The starting design is an 85-residue minibinder that lies against a protein-glutamate methylesterase from Cytophagales, mainly through its second helix and third strand.

Target sequence: MIKSSKIVVMGGSWGGLQASLSVLKELPATYPIPIVLVLHRLRNFEGSLPELYDSKTLLKAVEVDEKEEALPGHVYLAPSNYHVLLEKDQTFSLDDSELENYSRPAIDVTFTSAADVYGSNTIGILLSGASRDGSAGLKYISDRGGTVVVQDPAEAELDTMPLAAIDQVPDGEIMNLEQIQAYLLSLT

Starting binder sequence: GEEEENNRIMEVELELEDEDGNEYEGETKMPRKEALDFLEKLIAKQIGSVDEIDEDFSEAVLKFIKKIKEKYPGKKLKITKVKIR

In silico complex, binder last:
Amino acid sequence: MIKSSKIVVMGGSWGGLQASLSVLKELPATYPIPIVLVLHRLRNFEGSLPELYDSKTLLKAVEVDEKEEALPGHVYLAPSNYHVLLEKDQTFSLDDSELENYSRPAIDVTFTSAADVYGSNTIGILLSGASRDGSAGLKYISDRGGTVVVQDPAEAELDTMPLAAIDQVPDGEIMNLEQIQAYLLSLT
Amino acid sequence: GEEEENNRIMEVELELEDEDGNEYEGETKMPRKEALDFLEKLIAKQIGSVDEIDEDFSEAVLKFIKKIKEKYPGKKLKITKVKIR
Repeated sequence: MIKSSKIVVMGGSWGGLQASLSVLKELPATYPIPIVLVLHRLRNFEGSLPELYDSKTLLKAVEVDEKEEALPGHVYLAPSNYHVLLEKDQTFSLDDSELENYSRPAIDVTFTSAADVYGSNTIGILLSGASRDGSAGLKYISDRGGTVVVQDPAEAELDTMPLAAIDQVPDGEIMNLEQIQAYLLSLT
Repeated sequence: GEEEENNRIMEVELELEDEDGNEYEGETKMPRKEALDFLEKLIAKQIGSVDEIDEDFSEAVLKFIKKIKEKYPGKKLKITKVKIR
């Protein structure tokens, strides 16, 4: 596959798995933009999530490993206990350094690294969750001309994460899950 | 097709821990559809122990949990890992 000029980085925690499945389920297998998903509180399920996403979406689901390329048609799942970074050559690296926002993986780390690589072609999406992680990362994306989308807090299972993001990036786009899916489909 | 893939038999393994930190495991086989539905429900309901699995789960899952409880009677078992292959 040919590498993409754009990247979607998506984050969530409690409620984020169901929200991400809803957003991704109708994307075609040939979706032209790689998608990176950082979900908190899935430690007990690492290794099983690729099978779940493969069954519920048309995308190829892969748990991220060192030096793996960020390719179209894929959803890349952050493994437990590592931060996922994008490198300048559009490959992934894993970092087991200090916790960020009391989490590893941290949404802010992945969002920031993606913006450093993809610049204004970074699309940051923050879903349901119980922490403020992701808000600073969305600000960083916005500051570099990227797109910021936040799940509508009225819809989210836990609105702490969306509300913190809205506070941090008031000009970001607020969308329900159906709107987020439609938005991603429009990018083809 | 998807029907044939959903009927493929998967191995499901639970890694478990009691209150003292002793480790246990249980395993079974079930159709892919049921294994993935099990995983999805565990995550969606934030289920962390075998005692939290109730009648909303499939018969295959309830049978699996019953076998675990019979193998390790009197234990309060937390689910520390779920493996589906």

All structures here are computer models, and the effects on binding are predicted from them, not measured.

Along the helix, binder L39, L42 and I43 gather around target F45, while binder L36 rests on target E51 and L52. Binder R8 and R32 form salt bridges with target E51, and binder D37 and E40 with target K56. Beyond the helix, binder Q46 meets target W14, and the strand's backbone hydrogen-bonds to target S48. Each trial edits the best binder so far, called the incumbent.

Trial 1 changes E to S at position 27, A to S at position 44 and Q to N at position 46. With these edits in place, predicted binding is about the same as for the incumbent, which stays. Position 27 makes no lasting target contact, S44 still rests on target Q18, and the shorter amide of N46 still reaches target W14.

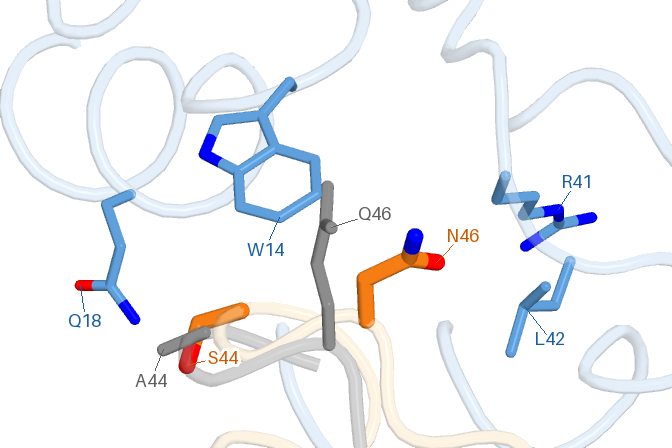
A to S at position 44 and Q to N at position 46, with old side chains gray, new ones orange, and target W14, Q18, R41 and L42 blue. Each close-up shows one of several predicted models, with close polar atoms joined by dashes; the discussion ignores those that don't recur across predictions.

Trial 2 changes E to D at position 40, I to F at position 43 and K to R at position 81. Carrying these edits, the design is predicted to bind more weakly and is set aside. It cannot be placed reliably on the target. The shorter acid may fall short of target Q18 and K56, or the ring may crowd target L17 and F45, but no edit is tested alone.

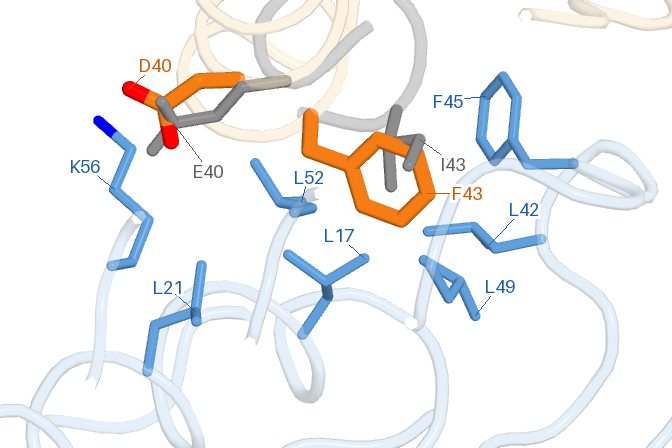
I to F at position 43 and E to D at position 40, with target L17, F45, L52 and K56.

Trial 3 changes G to E at position 48. Predicted affinity is maintained, and the incumbent stays. Neither residue at this loop position holds a contact with the target, so the added charge has no evident partner.

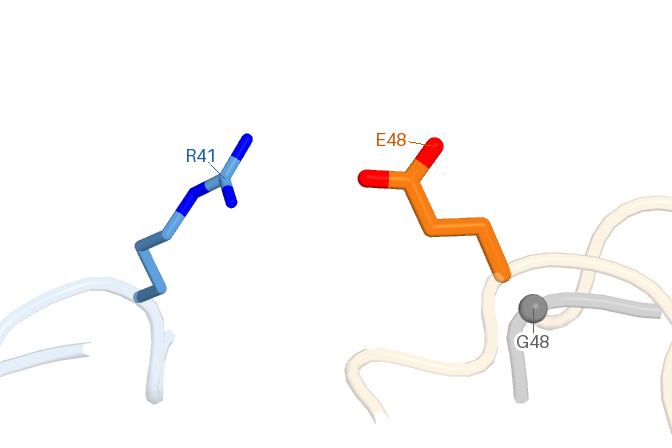
G to E at position 48, with target R41.

Trial 4 changes Q to Y at position 46. The prediction is a decline from the incumbent, so glutamine remains. It lies against target W14, whereas the tyrosine variant has no dependable placement. The larger ring may be hard to accommodate in the interface as it stands.

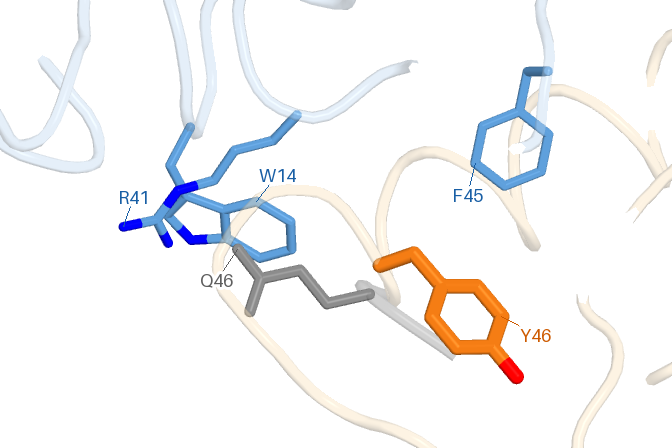
Q to Y at position 46, overlaid on the earlier design's pose, with target W14, R41 and F45.

Trial 5 changes Q to G at position 46. With glycine in place, modelled binding is weaker, and the edit is dropped. The variant's placement is uncertain, but glycine has no side chain to offer target W14 and may also loosen the loop.

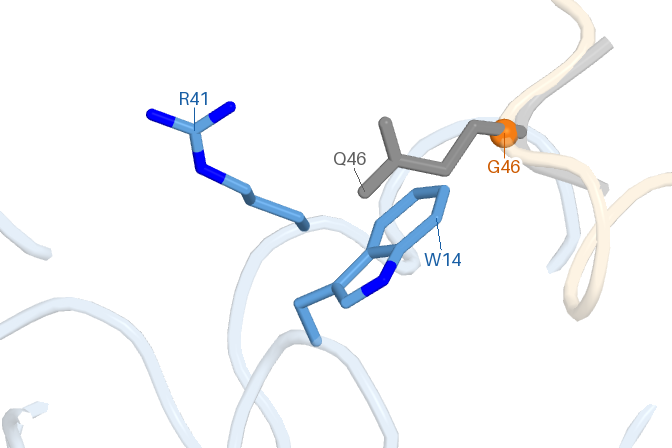
Q to G at position 46, with target W14 and R41.

Trial 6 changes M to R at position 10, I to V at position 43 and V to G at position 82. Carrying all three, the design is expected to bind more strongly and becomes the incumbent. Where methionine only grazed target E51, R10 forms a salt bridge. V43 keeps target L17 but leaves target F45, and G82 trades contacts with target F45 and S48 for a hydrogen bond to the backbone of target N44. Binder D37 also loses its bridge to target K56. The new charge pair is a plausible source of the gain, though the edits cannot be separated.

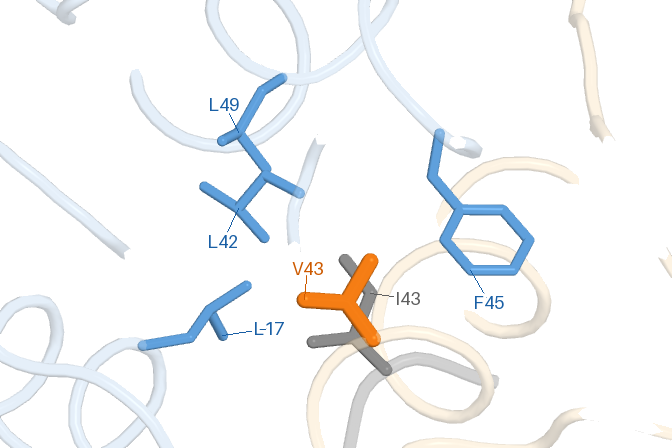
I to V at position 43, with target L17, L42, F45 and L49.

Trial 7 changes L to A at position 39. Predicted affinity decreases sharply, and leucine stays. Leucine sits against target F45 and S48. No reliable complex emerges with alanine, whose methyl group is probably too small to cover that surface.

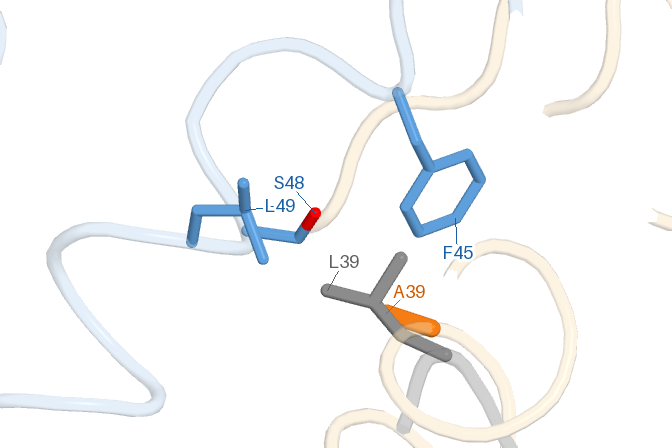
L to A at position 39, with target F45, S48 and L49.

Trial 8 changes V to I at position 43, A to S at position 60 and G to V at position 82. The prediction shows no real departure from the incumbent, which stays. I43 touches target L17 as valine did, and position 60 remains outside the interface. V82 regains target F45 and makes its backbone hydrogen bond with target E46 instead of N44, while binder K81 also meets target E46. Since two edits from trial 6 are undone at no apparent cost, R10 likely accounts for that gain.

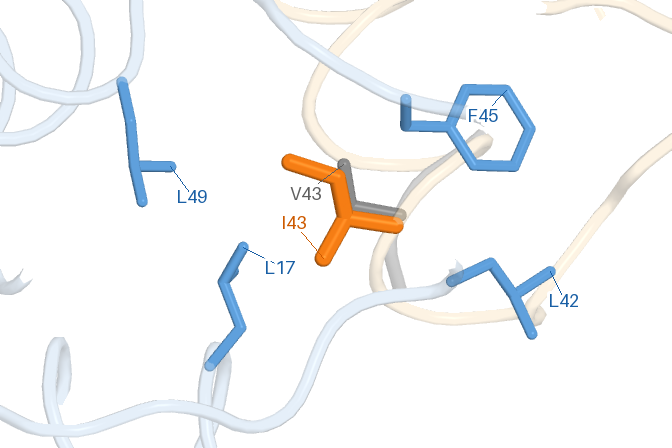
V to I at position 43, with target L17, L42, F45 and L49.

Trial 9 changes R to H at position 10. With histidine in place, computed binding is weaker, so arginine is kept. The variant's contacts are uncertain, but histidine is shorter and mostly uncharged at neutral pH, and probably cannot sustain the salt bridge to target E51.

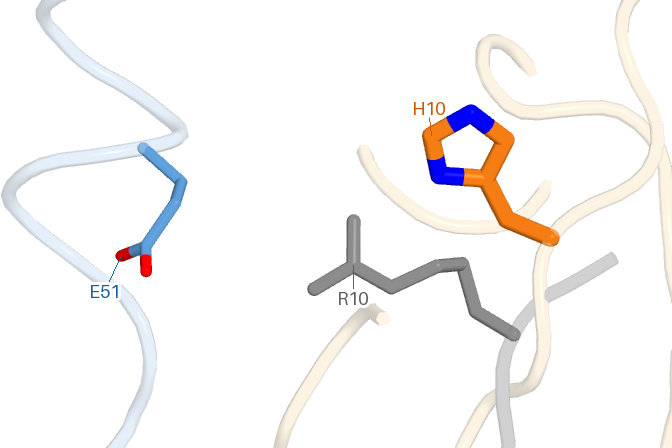
R to H at position 10, with target E51.

Trial 10 changes Q to D at position 46. Carrying aspartate, the design is expected to bind much like the incumbent and does not replace it. D46 keeps target W14 and adds target L42, suggesting that a short polar side chain suffices here and that an extra contact need not help.

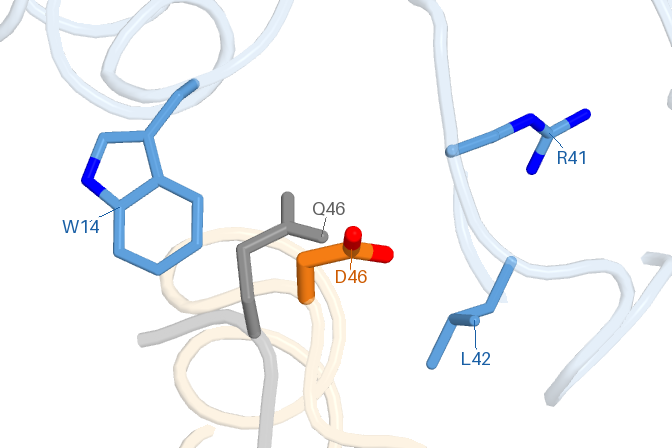
Q to D at position 46, with target W14, R41 and L42.

Trial 11 changes L to H at position 39 and G to W at position 82. Predicted affinity falls steeply, and both edits are discarded. The model gives no trustworthy arrangement. Polar histidine may be a poor substitute for leucine against target F45, and bulky tryptophan may push the strand from the backbone of target N44. Either or both could be responsible.

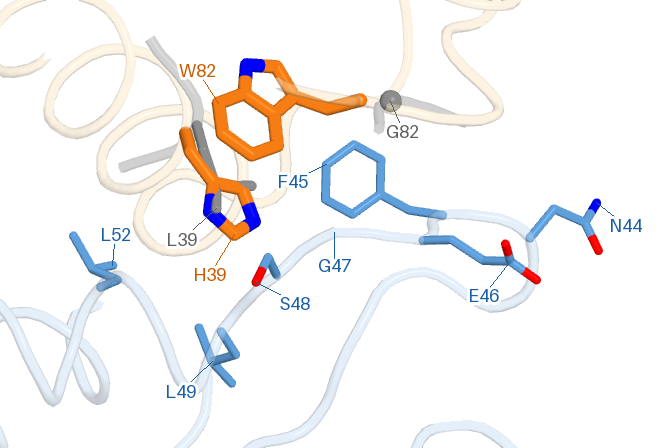
L to H at position 39 and G to W at position 82, with target N44, F45, E46 and S48.

Trial 12 changes R to K at position 32. The computed result is a decline in affinity, so arginine remains. R32 both lies against target E51 and pairs with its charge. The lysine variant cannot be positioned with confidence, but its charge is unchanged, suggesting that arginine's reach or flat, hydrogen-bonding tip matters.

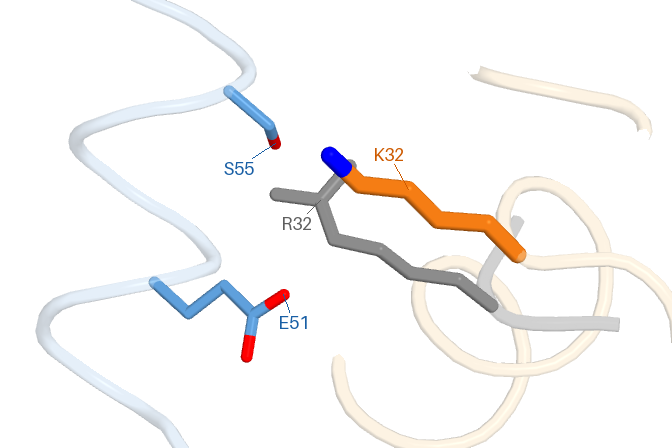
R to K at position 32, with target E51 and S55.

Trial 13 changes Q to V at position 46, T to N at position 80 and K to L at position 81. With these edits in place, predicted binding is weaker, and none is kept. V46 retains target W14 and adds target R41, while N80 only brushes target N44, as threonine did. L81 settles against target N44 and F45, and binder D37 recovers its bridge to target K56. These added contacts do not explain the loss.

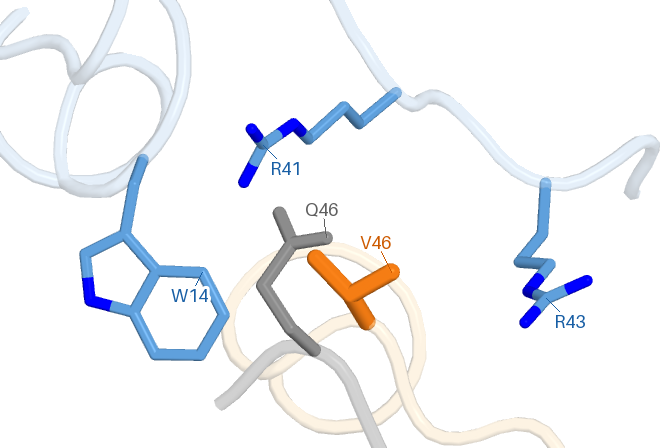
Q to V at position 46, with target W14, R41 and R43.

Trial 14 changes L to F at position 39 and Q to Y at position 46. Carrying both, the design is predicted to bind more strongly and becomes the incumbent. F39 keeps target S48 but leaves target F45 in this model. Y46 spreads across target S13, W14 and H40 and hydrogen-bonds to the backbones of the latter two, a role suited to a ring with a polar tip. Binder V43 gains target L49, and binder K81 gains target E46. Tyrosine alone was unfavorable in trial 4, so its value seems to depend on F39, the trial 6 edits, or both.

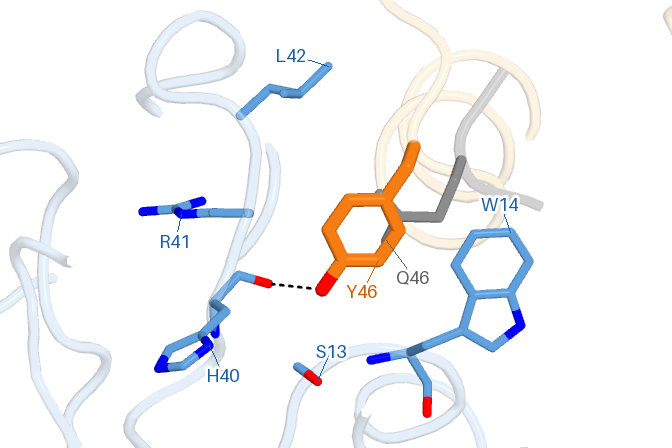
Q to Y at position 46, with target S13, W14 and H40.

Trial 15 changes A to S at position 44. Modelled affinity is maintained, and alanine stays. Alanine skims target L17 and Q18, and serine only the latter, so the hydroxyl appears to add little. Binder V43 loses target L49 without evident cost.

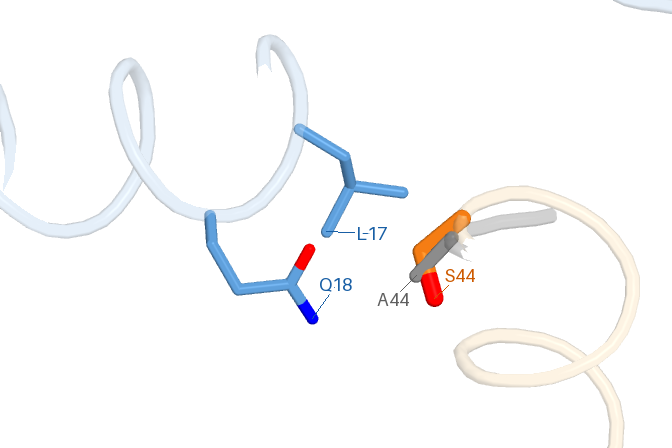
A to S at position 44, with target L17 and Q18.

Trial 16 changes K to N at position 81. The prediction is an improvement over the incumbent, and the edit is carried forward. Lysine lies against target E46 and forms a salt bridge with it, whereas asparagine only grazes target F45 and E46. Binder V43 also loses target L49, and binder Y46 its hydrogen bond to target W14. The contacts do not account for the gain.

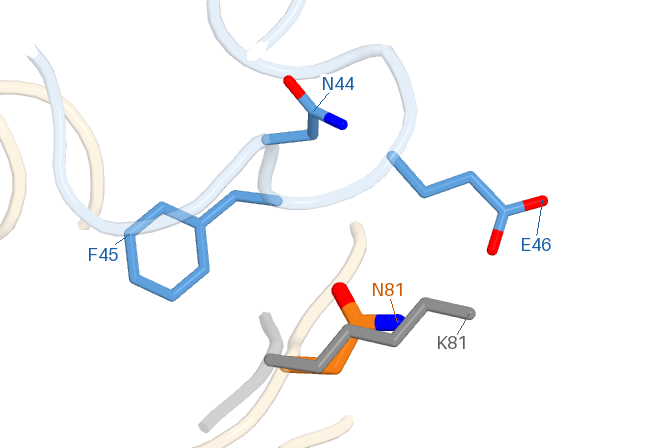
K to N at position 81, with target N44, F45 and E46.

Trial 17 changes V to A at position 61. With alanine in place, predicted binding is stronger, and this design becomes the incumbent. Neither residue, in the third helix, has a steady contact with the target. A shift in the binder's own packing is possible, but the interface offers no explanation.

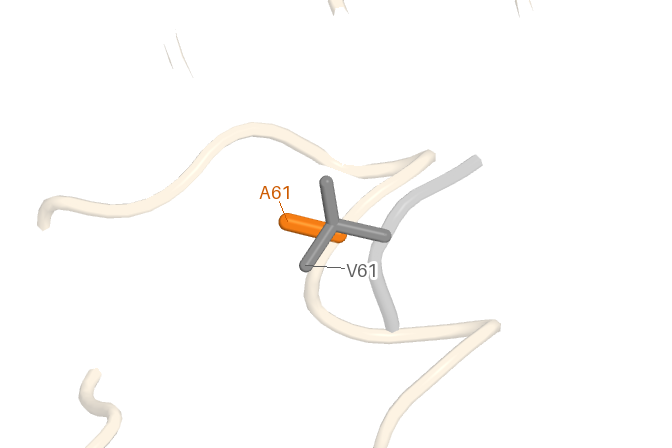
V to A at position 61, with no target residue near enough to draw.

This design is the best overall and is predicted to bind far better than the start. It carries R10, F39, V43, Y46, A61, N81 and G82.

Final binder sequence: GEEEENNRIREVELELEDEDGNEYEGETKMPRKEALDFFEKLVAKYIGSVDEIDEDFSEAALKFIKKIKEKYPGKKLKITNGKIR

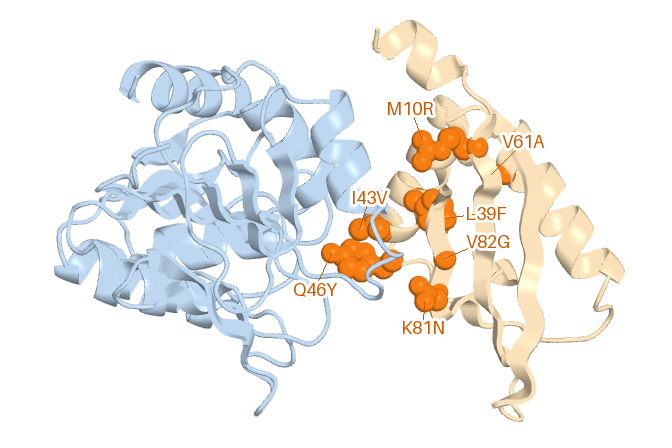
The final complex, with the target pale blue, the binder pale orange and side chains that differ from the start as orange spheres.

Against this target, the predictions favor a nonpolar helix face with polar anchors at its ends. In the confidently modelled final complex, binder F39, L42 and V43 surround target F45, while binder L36 and E40 cover target L52. Position 39 appears to need a large hydrophobic side chain, and position 43 accepts valine or isoleucine. At one end, arginines at positions 10 and 32 pair with target E51. At the other, position 46 meets target W14: glutamine, asparagine and aspartate serve similarly, and tyrosine is favored in company with F39 and the earlier edits. The third strand adds backbone hydrogen bonds to target R43 and E46, with glycine or valine tolerated at position 82. Asparagine at position 81 and alanine at position 61 are favored for reasons that remain unclear.

The predictions argue against alanine at position 39, glycine at position 46, histidine at position 10 and lysine at position 32. Histidine at position 39, aspartate at position 40, phenylalanine at position 43, valine at position 46 and tryptophan at position 82 also call for caution, although each appears only alongside other edits.